The starting design was an 80-residue helical minibinder directed against a DUF3558 domain-containing protein from Streptomycetaceae. It laid its third helix across the target's strands, with its first helix alongside. Nothing was measured in the laboratory: all structures and effects on binding were computed predictions.

The target sequence was: MRIPPNRRTSLPALAIMGALLSGCSGSTHSATDPLKHPCTLLDTAEGRAVVQPSTGSGEEIVNHEVSECAHKEADLYVALAHAPYTRTSFQHVVDGTWGNRPAVRKPGLGDAAYGFRESGHEPALLDVLKGDRLVQITAPTLATAERTARAVLQGLA

The starting binder sequence was: FEKELEKEYEERSKEIIEELEKRLEKKGLAKEFPKMKKEFTEGIKEAYEKAKENKNLAEFFADLAYIYLQLRQYLLKHKK

Computed backbone of the complex, before any changes:
Amino acid sequence: MRIPPNRRTSLPALAIMGALLSGCSGSTHSATDPLKHPCTLLDTAEGRAVVQPSTGSGEEIVNHEVSECAHKEADLYVALAHAPYTRTSFQHVVDGTWGNRPAVRKPGLGDAAYGFRESGHEPALLDVLKGDRLVQITAPTLATAERTARAVLQGLA
Amino acid sequence: FEKELEKEYEERSKEIIEELEKRLEKKGLAKEFPKMKKEFTEGIKEAYEKAKENKNLAEFFADLAYIYLQLRQYLLKHKK
């Protein structure tokens, strides 16, 4: 069954509040908001490569909690959580993600990243934290998820 | 605070449960909805009670995002 009550979900609210105080405004011209249009993160040469055989821009599924870009033909899904995360609350996501498979640390992807290898009928999954942004990627292989993360993280700078 | 948290709880709970039902139907898993609705409702309520006790709206939103991500993982595991 599905949503375990995660007794670790409450902890790091203080870190989220602290991020607001450092508020250096990014005056970025022409930037598209990836929380409103998550598929634009894959509108690059690398993004178009990882979404093959998909030929469209993907399906954008946006609600109050998550912004998702779905490329069903490539079995590739990128989700961004709207709420800010800390390294500690990110770890709670990783600890609760796919408890049957060991998490594999992926250094060099954002501030922290953990991957879960594809197995049988289960796709690969990659959790990445950059700044306060949690990104969860689902892909046919972990290698594809990592390529996708590199493309996505460039758009989150 | 408590008024804003209660408003978010009611609005987001409805959204998540509606999305759960919709996604399960698309996957041919409609028979799973009553059980999953109960579990998601309980999980969302636990997040609400924790946020209320801690007086922290941002914590509530992070817990809801986590719950939504668990729904995503379940549905992607049962692809047809």
């Amino acid at each position: 069954m599905r949503i375990p009550p995660n007794r670790r979900t409450s902890l790091p609210a203080l870190a989220i509040m602290g991020a607001l105080l450092s508020g250096c405004s990014g005056s970025t011209h022409s930037a598209t908001d990836p929380l409103k249009h998550p598929c634009t993160l894959l509108d690059t040469a690398e993004g178009r490569a990882v979404v093959q055989p998909s030929t469209g821009s993907g399906e954008e599924i946006v609600n109050h909690e998550v912004s998702e870009c779905a490329h069903k033909e490539a079995d590739l899904y990128v989700a961004l959580a709207h709420a800010p995360y800390t390294r500690t609350s990110f770890q709670h996501v990783v600890d609760g993600t796919w408890g049957n498979r060991p998490a594999v640390r992926k250094p060099g992807l954002g501030d922290a990243a953990y991957g879960f290898r594809e197995s049988g009928h289960e796709p690969a999954l990659l959790d990445v934290l950059k700044g306060d942004r949690l990104v969860q990627i689902t892909a046919p292989t972990l290698a594809t998820a990592e390529r996708t993360a590199r493309a996505v993280l460039q758009g989150l700078a | 605070f408590e008024k804003e948290l209660e408003k978010e709880y009611e609005e987001r709970s409805k959204e998540i449960i509606e999305e759960l039902e919709k996604r399960l139907e698309k996957k041919g898993l409609a028979k799973e909805f009553p059980k999953m609705k109960k579990e998601f409702t309980e999980g969302i309520k636990e997040a609400y009670e924790k946020a209320k006790e801690n007086k922290n709206l941002a914590e509530f939103f992070a817990d809801l995002a986590y719950i939504y991500l668990q729904l995503r993982q379940y549905l992607l595991k049962h692809k047809k």

On the binder's first helix, Arg12 and Ile16 met the target loop bearing His64 and Glu65. On its third, Leu69, Arg72, Gln73 and Leu76 faced a surface that included target Val66, Glu68, Tyr77, Gln136 and Thr138. Each candidate carried one substitution and was compared with the working design, the best sequence up to that point.

In the presence of A62L, predicted binding was enhanced. Binder Ala62, on the third helix, had made a backbone hydrogen bond to target Tyr85, whereas leucine rested against target Ala83, Tyr85 and Ser89. The binder shifted, bringing its Tyr66 onto target Gly96 and its Leu69 off target Val66. The larger nonpolar side chain probably covered surface that alanine could not reach, and A62L was kept.

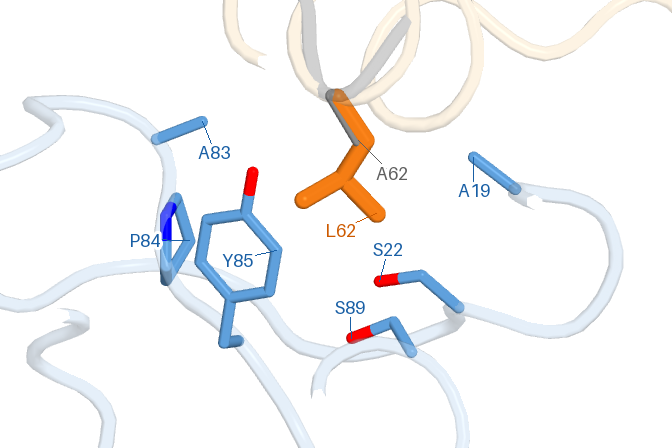
A62L is shown near target Ala83, Tyr85 and Ser89, with the old binder overlaid on the new pose, the old side chain gray, the new one orange and target residues blue. Here and below, any dashes link polar atoms that lie close in one sampled model; the text counts only contacts that most of the models share.

After E19K, the binder showed a large loss in predicted affinity. Its Glu19, on the first helix, had only grazed target Ile61, yet the lysine variant could not be placed reliably on the target. So marginal a contact did not explain the loss, although the charge reversal may have disturbed the helix's electrostatic balance. Glu19 was retained.

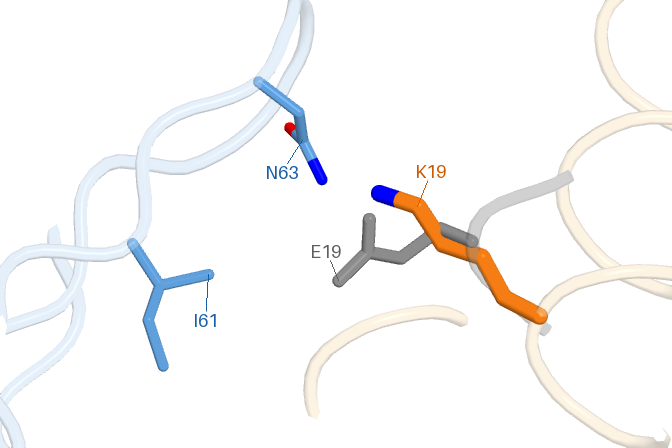
E19K is shown beside target Ile61 and Asn63.

Y68M was flagged as a possible gain in computed affinity. Binder Tyr68, on the third helix, had hydrogen-bonded to target Asn63 and lain against Asn63, Glu65 and Val66; methionine kept only the Glu65 contact. As the binder moved, its Leu64 reached target Glu65 and its Leu69 regained target Val66, while its Arg23 lost a salt bridge to target Glu68. A slimmer, flexible side chain may have let its neighbours settle better. Y68M joined the working design.

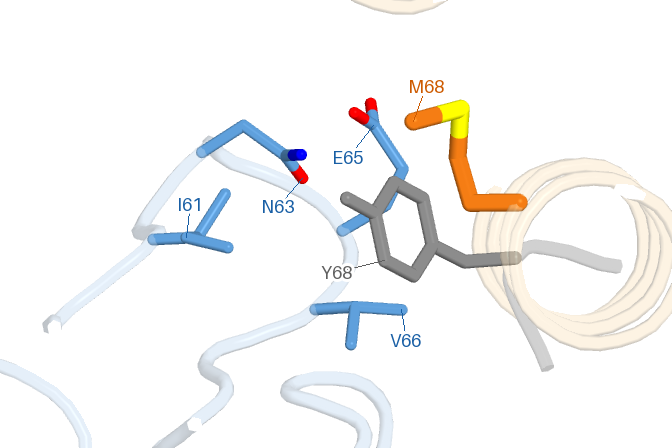
Y68M is shown with target Asn63, Glu65 and Val66.

With L64R present, modelled binding was greatly diminished. Leu64 of the binder's third helix had leaned on target Glu65, and with arginine no dependable complex emerged. An opposite charge might have seemed suited to that glutamate, but the position apparently preferred a compact nonpolar group. The substitution was dropped.

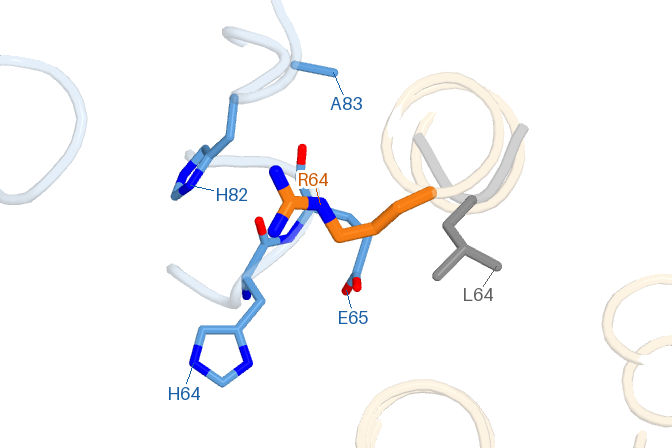
L64R is overlaid on the earlier pose, near target His64, Glu65, His82 and Ala83.

After R72L, predicted affinity was about level with the working design. Binder Arg72, on the third helix, had formed a salt bridge with target Glu68, touched Ala79, and hydrogen-bonded to Gln136, Thr138 and the Tyr77 backbone. Leucine merely brushed target Val66, Glu68 and Ala79, and binder Leu69 and Gln73 also lost packing. However, binder Arg23 now met target Ile61 and took over the bridge to Glu68, which may have compensated. The working design stayed unchanged.

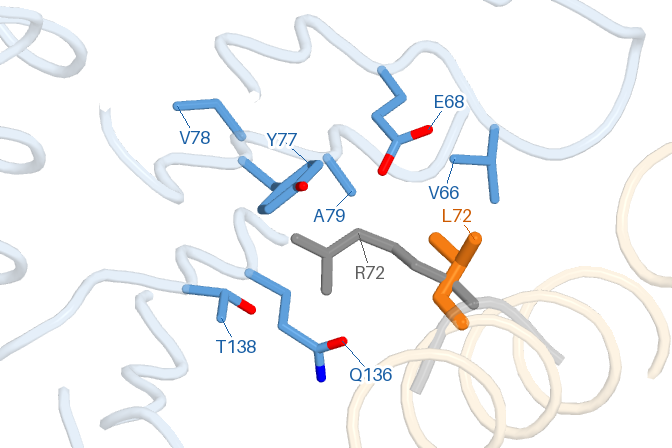
R72L is shown among target Glu68, Tyr77, Ala79, Gln136 and Thr138.

For F61K, the prediction pointed to an affinity gain. At this third-helix position, both phenylalanine and lysine scarcely reached target Ala83. The binder shifted and its Tyr74 left target Met1, so the contacts offered no clear explanation. Lysine may simply have suited a peripheral site better than a hydrophobic ring did. F61K was carried forward.

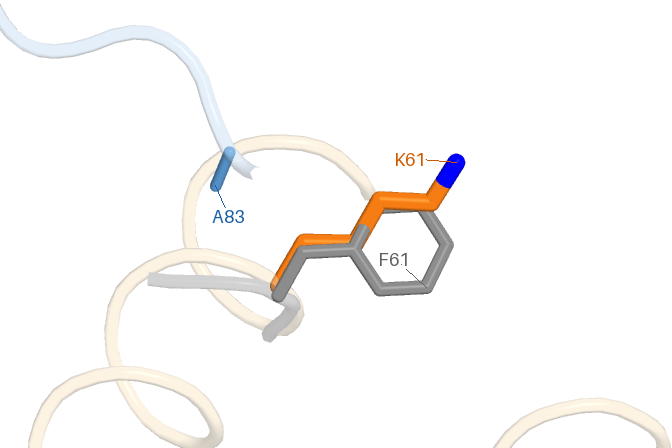
F61K is shown next to target Ala83.

In the presence of R72L, now tried on the design containing F61K, predicted binding fell sharply. Leucine again gave up arginine's salt bridge and hydrogen bonds, and binder Arg23 again engaged target Ile61 and Glu68. This time the pose moved: binder Glu19 gained a hydrogen bond to target Asn63, while binder Gln73 lost one to target Gln136. Tolerance of leucine thus seemed to depend on the surrounding sequence and pose. Arg72 remained.

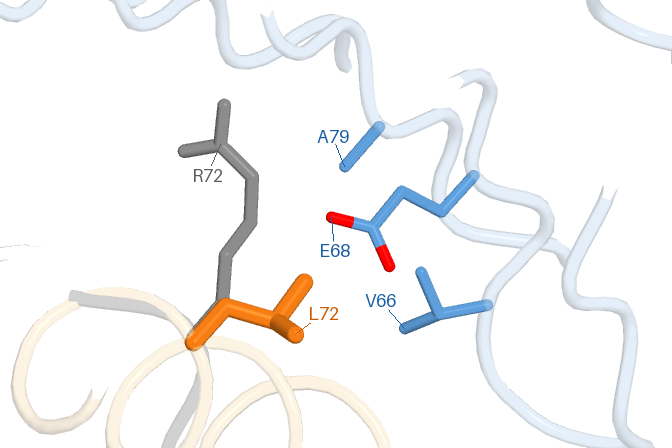
R72L is shown near target Val66, Glu68 and Ala79, with the old binder overlaid on the new pose.

After R12D, computed affinity lay far below that of the working design. Arg12, on the binder's first helix, had packed against and hydrogen-bonded to target His64 while forming a salt bridge with Glu65. Aspartate kept a hydrogen bond to His64 but put a negative charge beside Glu65, a likely source of repulsion. In the altered pose, binder Glu15 gained contacts with target Asn63 and His64, while binder Arg72 and Gln73 lost some of theirs. R12D was discarded.

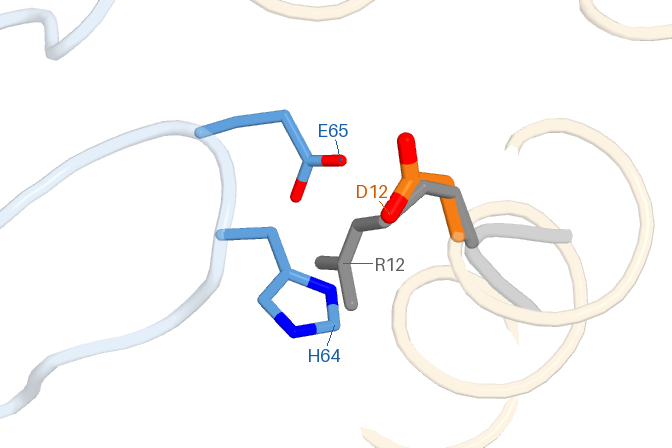
R12D is shown with target His64 and Glu65, the old binder superimposed on the new pose.

L69V was flagged for a large predicted loss of affinity. Binder Leu69 had reached from the third helix to target Val66 and Val93, and the valine variant found no convincing binding arrangement. Valine is shorter and less favourable in helices, so it may have failed to span this hydrophobic patch or weakened the helix. Leucine was kept.

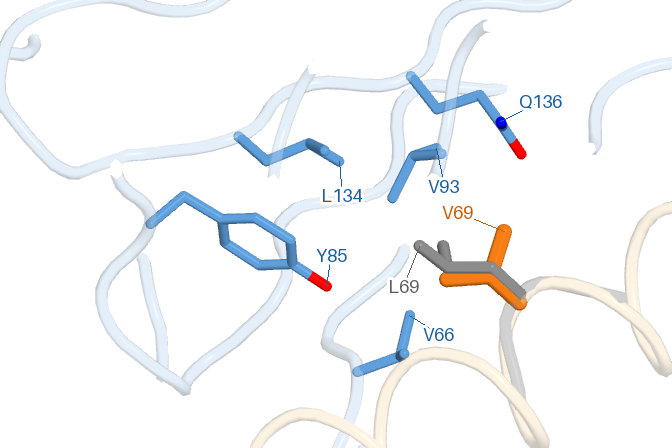
L69V is overlaid on the earlier pose, among target Val66, Tyr85, Val93 and Leu134.

With R72K in place, expected binding was much weaker. The complex became too uncertain to assign contacts. Lysine preserved the charge facing target Glu68, but probably could not reproduce the hydrogen bonds that arginine's broad guanidinium group made to target Tyr77, Gln136 and Thr138. The candidate was set aside.

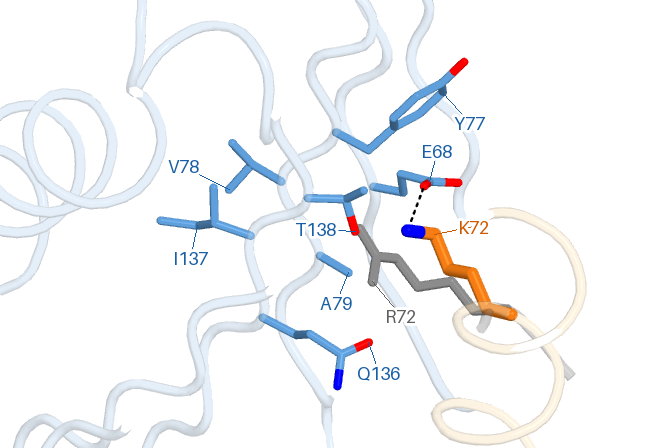
R72K is shown with target Glu68, Tyr77, Gln136 and Thr138.

After Y66L, the binder lost predicted affinity. Its third-helix Tyr66 had rested on target Val93, whereas leucine only skimmed target Tyr85. The binder moved, and its Leu69 also parted from Val93, suggesting that the long aromatic side chain helped seat the helix there. Tyr66 stayed.

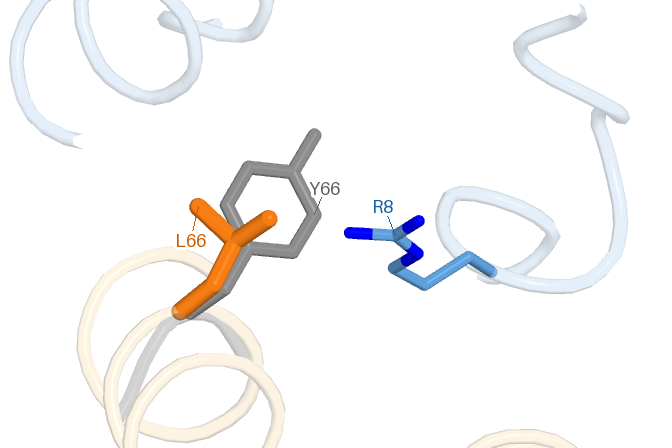
Y66L is shown with target Arg8, the old binder overlaid on the new pose.

The prediction for R12K signalled a steep affinity loss. Binder Arg12 had engaged both target His64 and Glu65, and lysine yielded no trustworthy placement. Together with R12D, this implied that the site depended on arginine's reach and hydrogen-bonding geometry, with positive charge alone being insufficient. Arginine was retained.

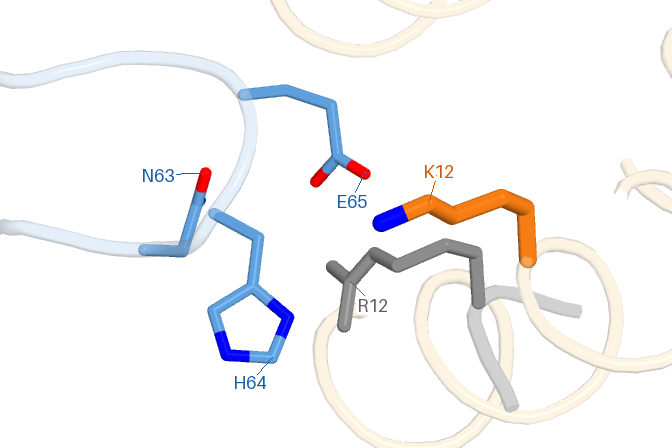
R12K is shown beside target Asn63, His64 and Glu65.

In the presence of K77N, modelled binding appeared essentially unaffected. Binder Lys77, near the end of the third helix, had lain against target Trp98 and formed a salt bridge with Glu122. Asparagine made only glancing contact with these and Pro123, and a shift cost binder Gln73 its hydrogen bond to target Gln136. The bridge perhaps contributed little, as is common for ion pairs exposed to water. K77N was not adopted.

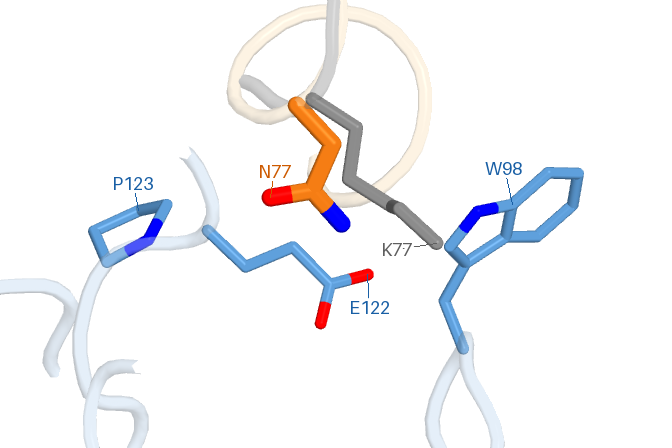
K77N is shown near target Trp98, Glu122 and Pro123, with the old binder superimposed on the new pose.

After L76I, predicted affinity rose above that of the working design. Both side chains sat on target Tyr77 and Thr138, late in the binder's third helix. The pose adjusted so that binder Met68 met target Val66 and binder Tyr74 regained target Met1, although binder Arg72 lost its hydrogen bond to the target's Tyr77 backbone. Isoleucine's different branching may have improved packing along the helix. L76I was kept.

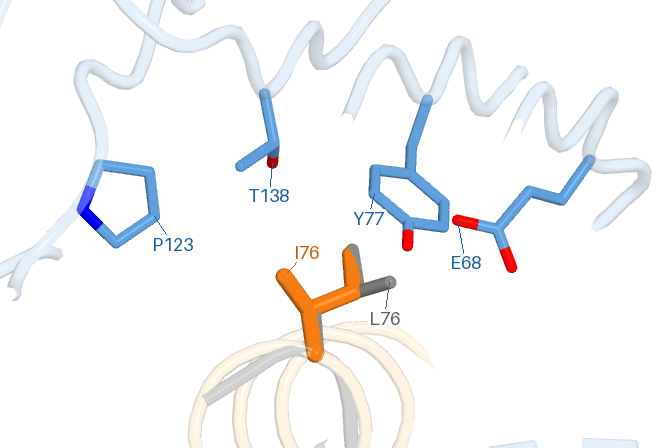
L76I is shown with target Tyr77, Pro123 and Thr138, the old binder overlaid on the new pose.

F40D was flagged for a severe loss of computed affinity. Phe40, on the binder's second helix, had no persistent target contact in the working design, yet the aspartate variant could not be positioned with confidence. Interface contacts did not account for this; a charge replacing an aromatic ring may have destabilized the binder's own fold. Phe40 remained.

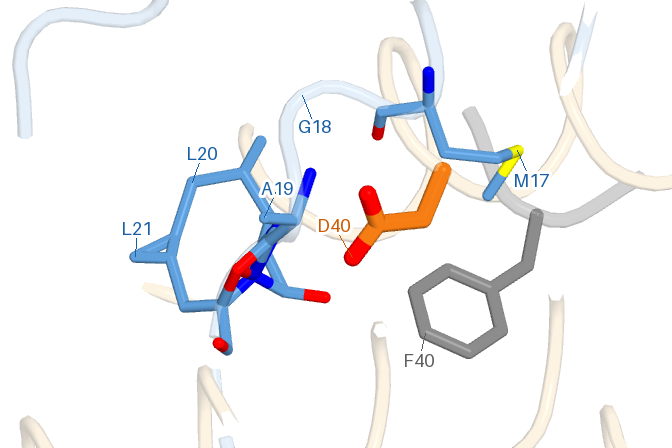
F40D is overlaid on the earlier pose, near target Met17 through Leu21.

With I16T present, predicted binding was greatly reduced. Binder Ile16, on the first helix, had pressed against target Glu65, which threonine hardly reached. The binder shifted, its Glu15 gaining a hydrogen bond to target His64 and its Tyr74 leaving target Met1. The smaller, more polar residue probably gave the target loop less support, and I16T was rejected.

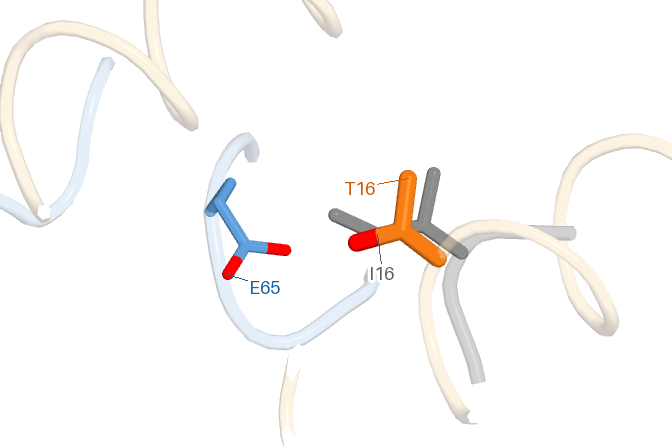
I16T is shown beside target Glu65.

The best design overall was therefore F61K/A62L/Y68M/L76I, which had a confidently modelled interface and was predicted to bind far better than the start.

Its sequence was: FEKELEKEYEERSKEIIEELEKRLEKKGLAKEFPKMKKEFTEGIKEAYEKAKENKNLAEFKLDLAYIMLQLRQYLIKHKK

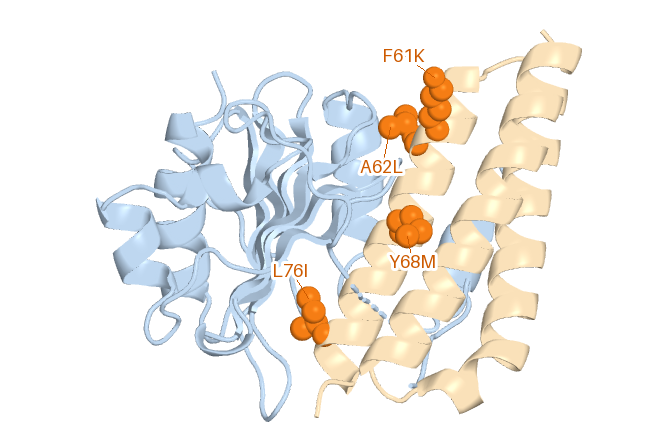
The whole final complex is shown with the target pale blue, the binder pale orange and the side chains of F61K/A62L/Y68M/L76I as orange spheres.

Against this target, the predictions favoured a binder anchored by two arginines: Arg12 at target His64 and Glu65, and Arg72 at target Glu68, Gln136 and Thr138. Lysine replaced neither, and leucine at position 72 was tolerated only before F61K. Around these anchors they favoured nonpolar or aromatic packing, with binder Ile16 and Leu64 at target Glu65, Leu62 at target Tyr85, Tyr66 at target Val93, Met68 and Leu69 at target Val66, and Ile76 at target Tyr77 and Thr138. At the binder's margins, lysine was preferred to phenylalanine at position 61, and the salt bridge from position 77 appeared dispensable. The predictions argued against smaller side chains at binder positions 16, 66 and 69, aspartate at 12 or 40, arginine at 64, and charge reversal at 19.